# Substitutions in an antibody Fv against a bacterial endonuclease

An aspartate ended the chain of the target, a bacterial endonuclease, placing negative charge at the tip of a short loop. Beside it, the binding site took in the last helix and a strand bearing two lysines.

Target sequence: MMKVYVLQSEKDGSQYVGMSNDTQRRLKEHNRGSVRSTKSKLPWKKIYEEKYENRIEARKREKYLKSAAGRRFRKTLGD

Starting Fv: VH: QVQLVQSGAEVKKPGASVKVSCKASGYTFTDGVIHWVRQAPGQGLEWMGRIIPYNGDTKYAPRLQDRVTMTRDTSTSTVYMELSSLRSEDTAVYYCARIRLRGGAYWGQGTTVTVSS VL: DVVMTQSPLSLPVTLGQPASISCKSSQSVDPDFAENSLNWFQQRPGQSPRRLIYWISRRASGVPDRFSGSGSGTDFTLKISRVEAEDVGVYYCMQKVGYTLTFGQGTRLEIK

Computed backbone of the complex, before any changes:
């Protein structure tokens, strides 16, 4: 079971898109400062996730959320 | 400053329709989600539905879905809620709201709709 | 669908005394997940609602520190440490799930 998730920085409101089978553990890694791309904007909160049975479908969704169209979708997630 | 400004009070007869407007300012209109919530005299808050102004997508409360329509006009940064086949129990204050996950929660001033014979 | 149940529905309180309002949700709240998290709103007489608390326990800007939120799982509490005259009004818990809002029935706080 794979999840595609979106984090929001409590520092500046910026977003991060990721994929993990354990988003709870992954969020702790982000908030410990163990992830280079997110450590400058700690702390982070999860604001969205979707479950997928296989990695192929999860990766398609992750790529969409990282695209320009996905950014437009992600703007509603702060609401 | 984020602001939601609603149209004025309305008095309607049973069977009529009402259309309430909500003009947004102080943020990018297409980035948010607008909810409509009503409150009958002396009663609690009842969620009616929401619209996503970016694409016009709507979801309505099941109790109201046969009578409510929400639309938006991106050129004027305005959302509309129309309620048809009005009954006396639709007498209420109608609010539009933008409710962020963190930080701001912004409500219109409310629009009183009175349905009486 | 989510059901939010508040108690008590009516809460008479003496000025300067504490008040406590309970909210029970049919859907558990993950404290690390901002979506579906628990909010508290205050509505003073004749006014639009205003947010007091988001994410279970975070006070919104301008909210006095005599207001606090707590809880976990399905059970949540709003506390007012010392009730002031301006606290008269109706208090609602609220949960947002998939852009759908669910409010509790409201708790009317009255002086005396």

All structures and binding outcomes described here came from computation, not from experiment. Binder residues carry the prefix H: (heavy chain) or L: (light chain), and target residues have none. Numbering is sequential along each chain and follows no antibody scheme. Each mutant was built on, and compared with, the best design so far, called the template.

## H:I99W and L:D32H

Together, H:I99W and L:D32H were predicted to destabilize the complex severely. In the template, H:Ile99 of CDR-H3 only grazed Asp79, while L:Asp32 of CDR-L1 lay against Leu27 and shared a backbone hydrogen bond with Lys46. The larger rings may have fitted poorly, but the mutant could not be placed reliably on the target, leaving the cause open.

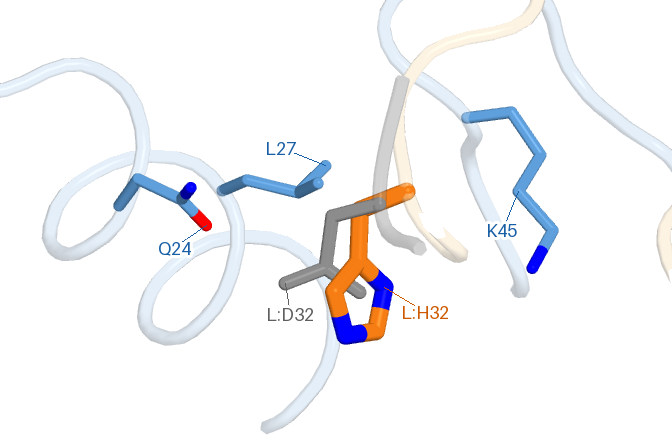
L:D32H is shown with the old side chain in gray, the new one in orange, and target residues Gln24, Leu27 and Lys45 in blue. Only one of the repeated predictions is pictured each time, with dashes for its possible hydrogen bonds; only those that persist from model to model count as bonds in the text.

## H:R100W and L:F33L

Computed binding went down sharply with H:R100W and L:F33L. H:Arg100 had formed a salt bridge with Asp79 and a hydrogen bond to the Gly78 backbone, and L:Phe33 had covered the strand from Lys46 to Tyr48. No dependable model of the complex emerged. Tryptophan lacks arginine's charge and leucine offers less surface than phenylalanine, so either could have been costly.

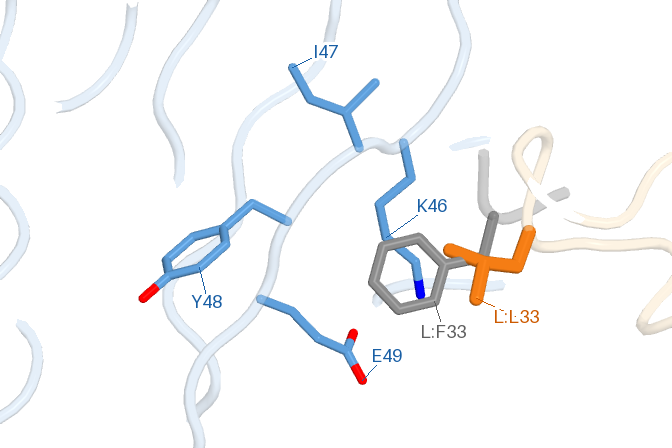
L:F33L is shown beside target residues Lys46, Ile47, Tyr48 and Glu49.

## H:I99N, L:P31A and L:Y99V

The combination of H:I99N, L:P31A and L:Y99V was predicted to weaken binding greatly. H:Ile99 had made little contact, but the L:Pro31 backbone had hydrogen-bonded to Lys45, and L:Tyr99 of CDR-L3 to Thr76. The mutant's position on the target was uncertain, so lost contacts could not be told apart from altered loop shape.

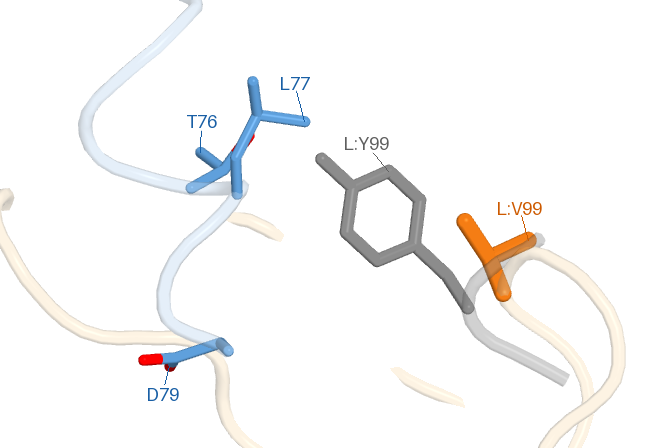
L:Y99V is shown near Thr76, Leu77 and Asp79, with the mutant laid onto the template's pose.

## H:Y54K and L:A34V

With H:Y54K and L:A34V, computed binding went down. H:Tyr54 of CDR-H2 had rested against Arg72 and hydrogen-bonded to it, whereas lysine merely brushed that helix, perhaps deterred by its positive charge. The salt bridge from H:Asp31 to Lys75 also disappeared. L:Val34 kept alanine's contacts and reached Ile47, which apparently did not compensate.

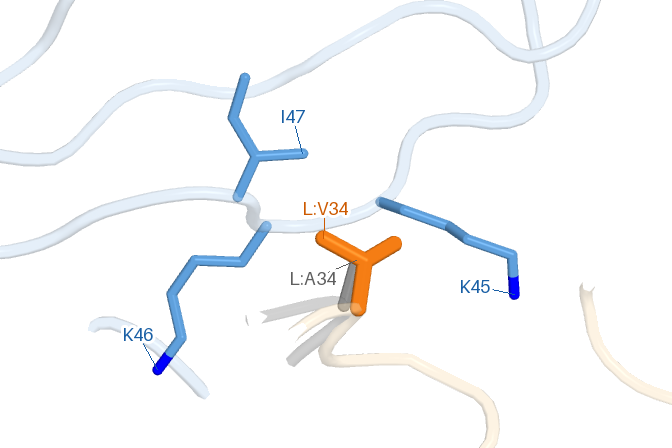
L:A34V appears alongside Lys45, Lys46 and Ile47.

## H:G32R and L:W55H

The mutant carrying H:G32R and L:W55H was predicted to form a far less stable complex. H:Gly32 of CDR-H1 had sat at the edge of Thr76 and Asp79, and L:Trp55 of CDR-L2 against Glu10 and Lys45. Crowding by arginine or loss of the broad indole ring might have been responsible, but there was no trustworthy bound structure to check.

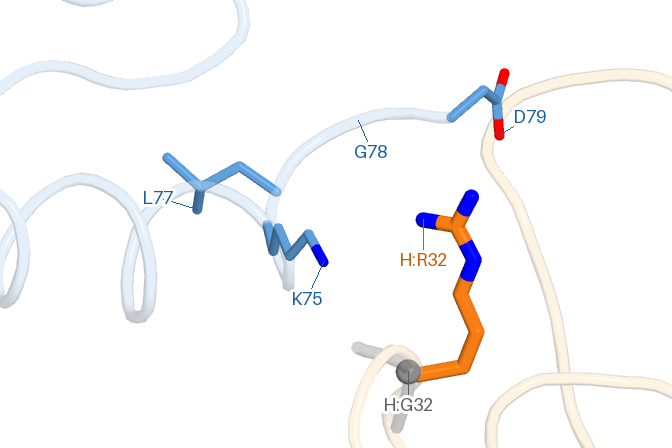
H:G32R is drawn with Lys75, Leu77, Gly78 and Asp79.

## H:L101Q, L:E35A and L:K96R

Introducing H:L101Q, L:E35A and L:K96R was predicted to strengthen binding. H:Gln101 retained leucine's packing against Ile47, Gly78 and Asp79 and its backbone bond to Gly78. Its amide added hydrogen bonds to the backbones of Ile47 and Leu77, which a hydrocarbon side chain cannot make.

L:Arg96 bonded to the Asp79 backbone as lysine had, though with less packing, and L:Ala35 remained peripheral. H:Tyr54 lost its hydrogen bond to Arg72. Glutamine offered the most visible explanation, but its effect was not isolated. All three substitutions entered the template.

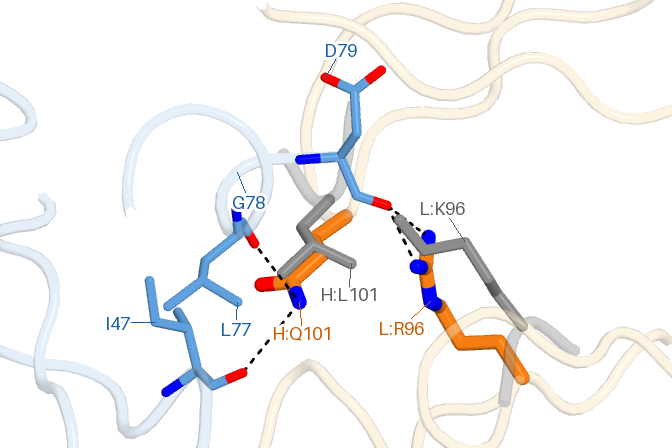
H:L101Q and L:K96R are shown with Ile47, Leu77, Gly78 and Asp79.

## H:R102L, L:A34P and L:Y99R

Computed binding was essentially unchanged by H:R102L, L:A34P and L:Y99R. H:Leu102 traded a hydrogen bond to the Glu10 backbone for contact with Lys45. L:Pro34, having no amide hydrogen, lost the backbone bond to Lys46, while L:Arg99 preserved tyrosine's hydrogen bonds to Thr76.

Elsewhere, L:Asp30 engaged Gln24 and Lys46, but H:Gln101 and L:Pro31 gave up contacts. Gains and losses seemed to cancel, and the template was kept.

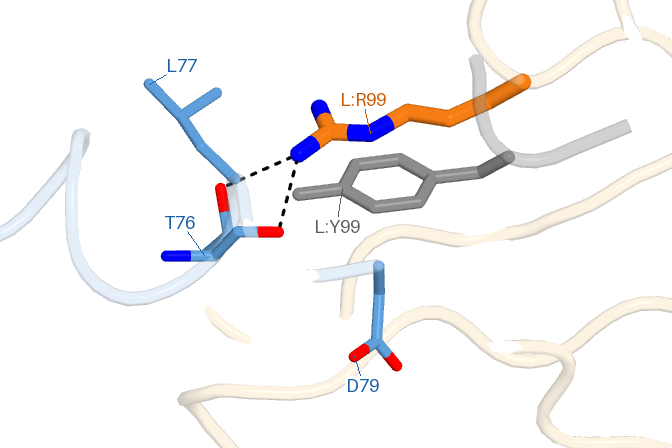
L:Y99R appears near Thr76, Leu77 and Asp79.

## L:F33Y and L:Y99Q

The pair L:F33Y and L:Y99Q was predicted to stabilize the complex. L:Tyr33 covered Lys46 through Glu49 as phenylalanine had, and added a hydrogen bond to the Glu49 backbone. Tyrosine suits such a strand because it combines a flat ring with a polar tip. L:Gln99 lost the bonds to Thr76, so the contacts pointed to L:Tyr33 as the likelier contributor. Both substitutions were carried forward.

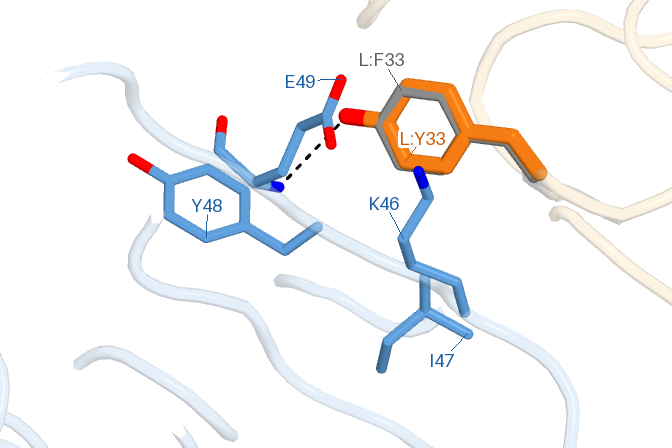
L:F33Y is drawn with Lys46, Ile47, Tyr48 and Glu49.

## L:R58N and L:R96S

Replacing two arginines, through L:R58N and L:R96S, sent computed binding steeply down. L:Arg58 had formed a salt bridge with Glu10, and L:Arg96 had bonded to the Asp79 backbone. Neither replacement held a lasting contact, and H:Arg98 also stopped packing against Asp79. Short, neutral side chains probably lacked the reach and charge to engage these acidic residues.

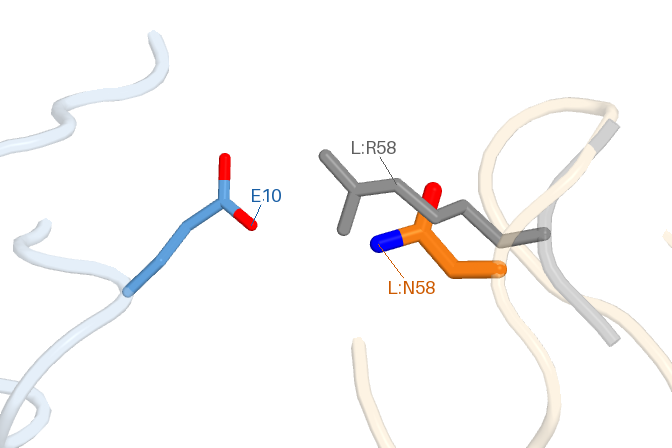
L:R58N is shown with Glu10.

## H:G32H and L:Q99R

Computed binding went up with H:G32H and L:Q99R. Where glycine had scarcely met Asp79, H:His32 pressed against it and formed a hydrogen bond. L:Arg99 restored the bonds to Thr76 and added one to the Asp79 backbone.

H:Arg100 gained packing against Asp79, while H:Arg98 lost both its packing and its salt bridge there. Surrounding the chain end with new hydrogen-bond donors apparently outweighed that loss, and this mutant became the template.

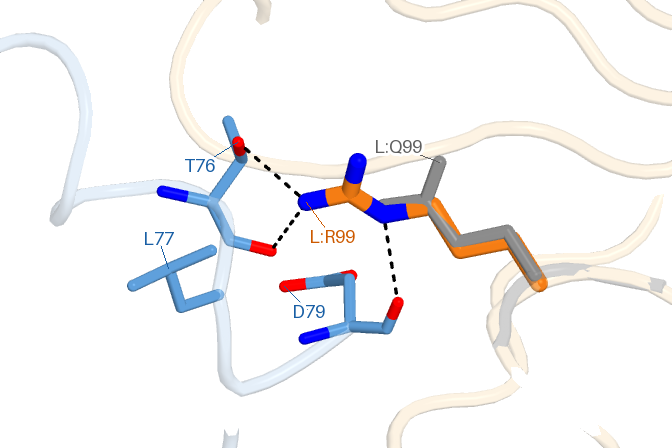
L:Q99R is shown beside Thr76, Leu77 and Asp79.

## H:Y54R, L:D32E and L:A35L

A large drop in computed binding followed H:Y54R, L:D32E and L:A35L. H:Arg54 gave up tyrosine's packing against Arg72, as lysine had, again suggesting that a cation was a poor match for this basic helix. L:Glu32 still met Leu27, and L:Leu35 gained contact with Ile47 and Tyr48. The contacts did not fully explain the size of the drop.

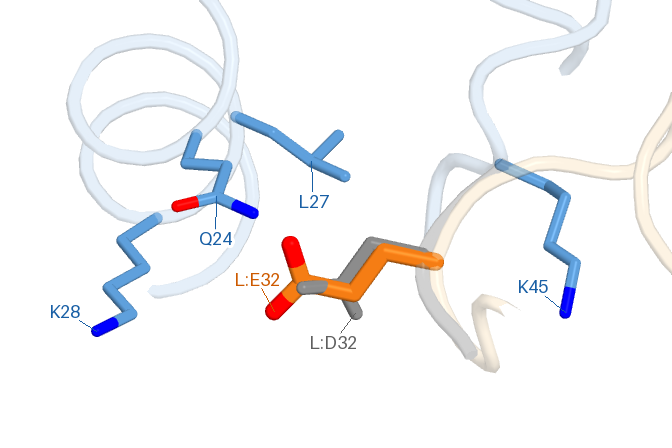
L:D32E appears with Gln24, Leu27, Lys28 and Lys45.

## H:D31Y and L:P31Y

Two tyrosine substitutions, H:D31Y and L:P31Y, were predicted to destabilize the complex greatly. H:Asp31 had only skimmed the target in this template, and L:Pro31 had bonded to Lys45 through its backbone. Added bulk or a looser CDR-L1 was a possible cause, though the mutant's binding mode remained unresolved.

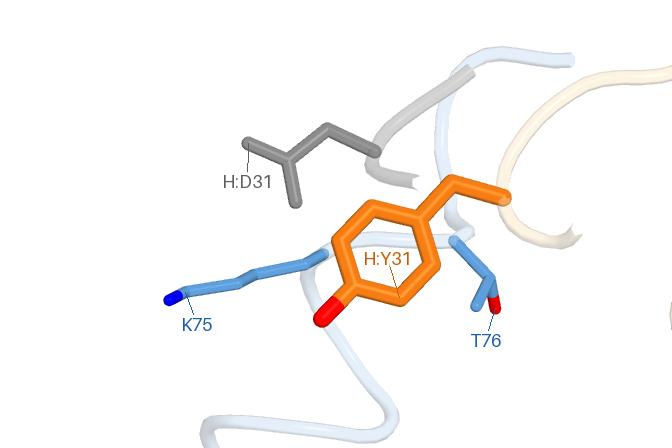
H:D31Y is drawn near Lys75 and Thr76.

## H:Q101T and L:W55E

Binding was predicted to weaken sharply with H:Q101T and L:W55E. The shorter H:Thr101 still held Gly78 and Asp79 but no longer reached Ile47 or Leu77. L:Glu55 exchanged tryptophan's packing for a salt bridge with Lys45, and H:Arg102 gained one with Glu10, while L:Arg99 lost its bond to Asp79. The new ion pairs appeared to be poor replacements for packing and bonds to the backbone.

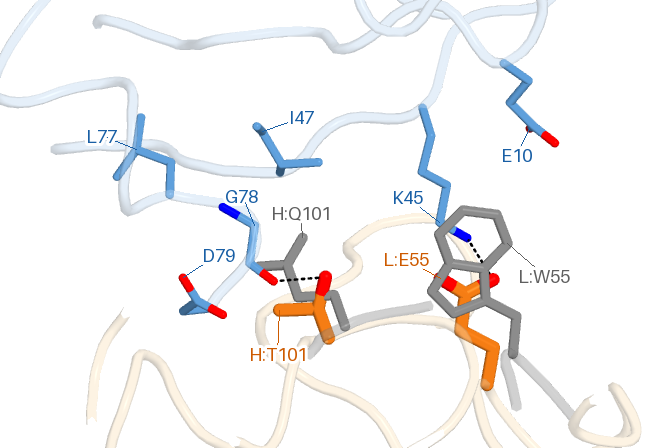
H:Q101T and L:W55E are shown with Glu10, Lys45, Ile47, Leu77, Gly78 and Asp79.

## H:R98I and L:R99H

The substitutions H:R98I and L:R99H were predicted to weaken binding. H:Arg98 had been in only marginal contact with Asp79, and isoleucine made no steady contact at all. L:His99 lost arginine's hydrogen bonds to Thr76 and Asp79, although H:Asp31 regained its salt bridge with Lys75. The missing bonds and the reduced positive charge near Asp79 could both have mattered.

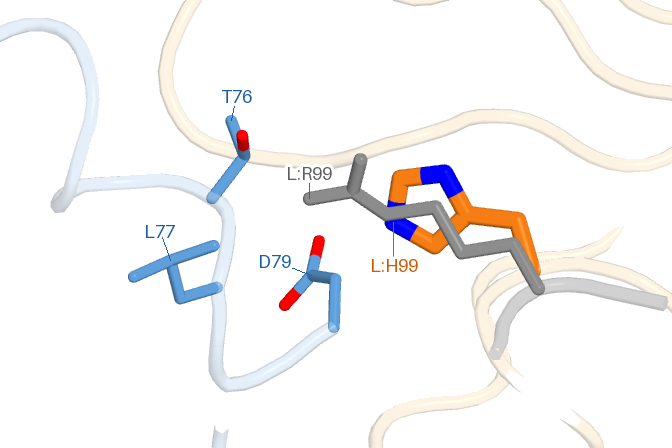
L:R99H appears beside Thr76, Leu77 and Asp79.

## H:D31E and L:D32T

For H:D31E with L:D32T, computed binding went down. The longer H:Glu31 reached Lys75 and formed a salt bridge, but L:Thr32 lost aspartate's packing against Leu27. Ion pairs at a protein surface often contribute little because water competes for both charges, and this one may have been too weak to offset the change in CDR-L1.

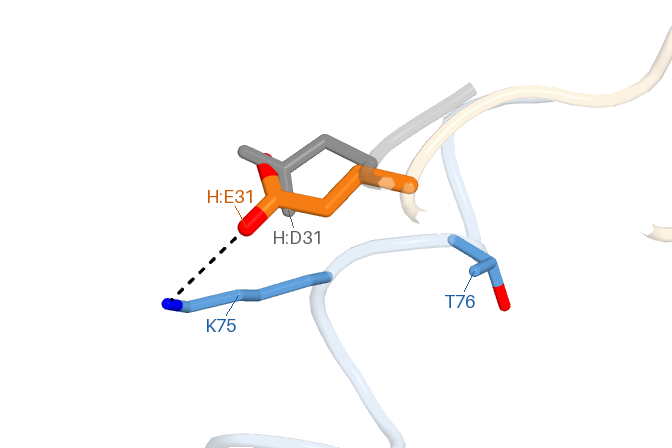
H:D31E is shown with Lys75 and Thr76.

## H:Q101M and L:Y33D

Combining H:Q101M with L:Y33D was predicted to destabilize the complex. Methionine, like the original leucine, supplied packing without glutamine's bonds to Ile47 and Leu77. L:Asp33 formed a salt bridge with Lys46 but left Ile47 through Glu49 uncovered. L:Asp32 regained its backbone bond to Lys46, whereas L:Ala34 lost contact with Ile47 and L:Arg58 approached the like-charged Lys45. Either substitution could have loosened the hold on the strand.

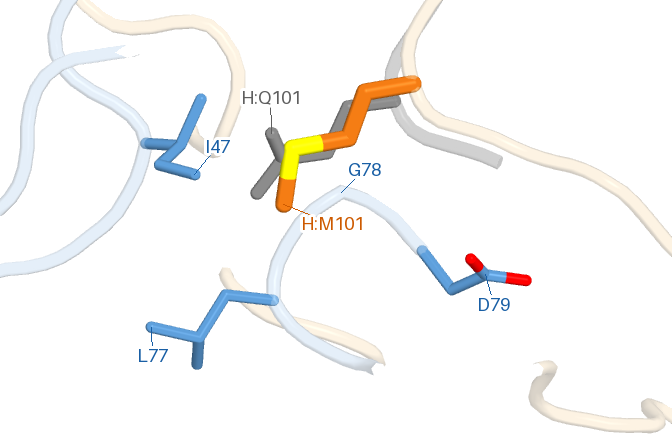
H:Q101M is drawn with Ile47, Leu77, Gly78 and Asp79.

## The resulting design

The best design was the template formed by adding H:G32H and L:Q99R. Relative to the start, it carried H:G32H, H:L101Q, L:F33Y, L:E35A, L:K96R and L:Y99R. Its predicted binding was far stronger, and its interface was modelled with confidence.

Final Fv: VH: QVQLVQSGAEVKKPGASVKVSCKASGYTFTDHVIHWVRQAPGQGLEWMGRIIPYNGDTKYAPRLQDRVTMTRDTSTSTVYMELSSLRSEDTAVYYCARIRQRGGAYWGQGTTVTVSS VL: DVVMTQSPLSLPVTLGQPASISCKSSQSVDPDYAANSLNWFQQRPGQSPRRLIYWISRRASGVPDRFSGSGSGTDFTLKISRVEAEDVGVYYCMQRVGRTLTFGQGTRLEIK

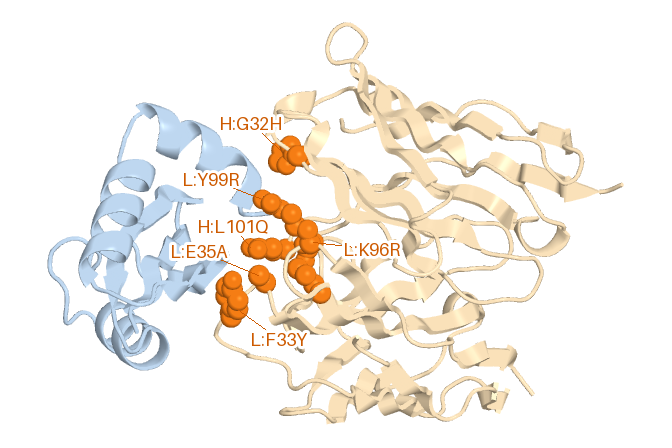
The whole final complex is shown with the target in pale blue, the binder in pale orange, and side chains that differ from the start as orange spheres.

## What the predictions favored

Because substitutions were always made in groups, the preferences at single positions were inferred. Around Thr76 through Asp79, the predictions favored hydrogen-bond donors, many directed at the target's backbone: histidine at H:32 and long, basic side chains at L:96 and L:99, with H:Val33 and H:Arg100 packed alongside. At H:101 they favored glutamine, long and polar enough to link this segment to Ile47.

Along the strand from Lys45 to Glu49, the preferred arrangement was a tyrosine at L:33, flanked by backbone bonds from L:Pro31 and L:Ala34, with L:Asp32 against Leu27. Aromatic rings at H:54 and L:55 covered Arg72 and the Glu10–Lys45 patch, respectively, and arginine at L:58 paired with Glu10.

The predictions argued against a cation at H:54, against shortening the arginines that reached Glu10 and Asp79, and against giving up aromatic packing for a salt bridge. Bulky additions also called for caution, since mutants with tryptophan at H:99 or H:100, arginine at H:32, or tyrosines at H:31 and L:31 all had much weaker computed binding.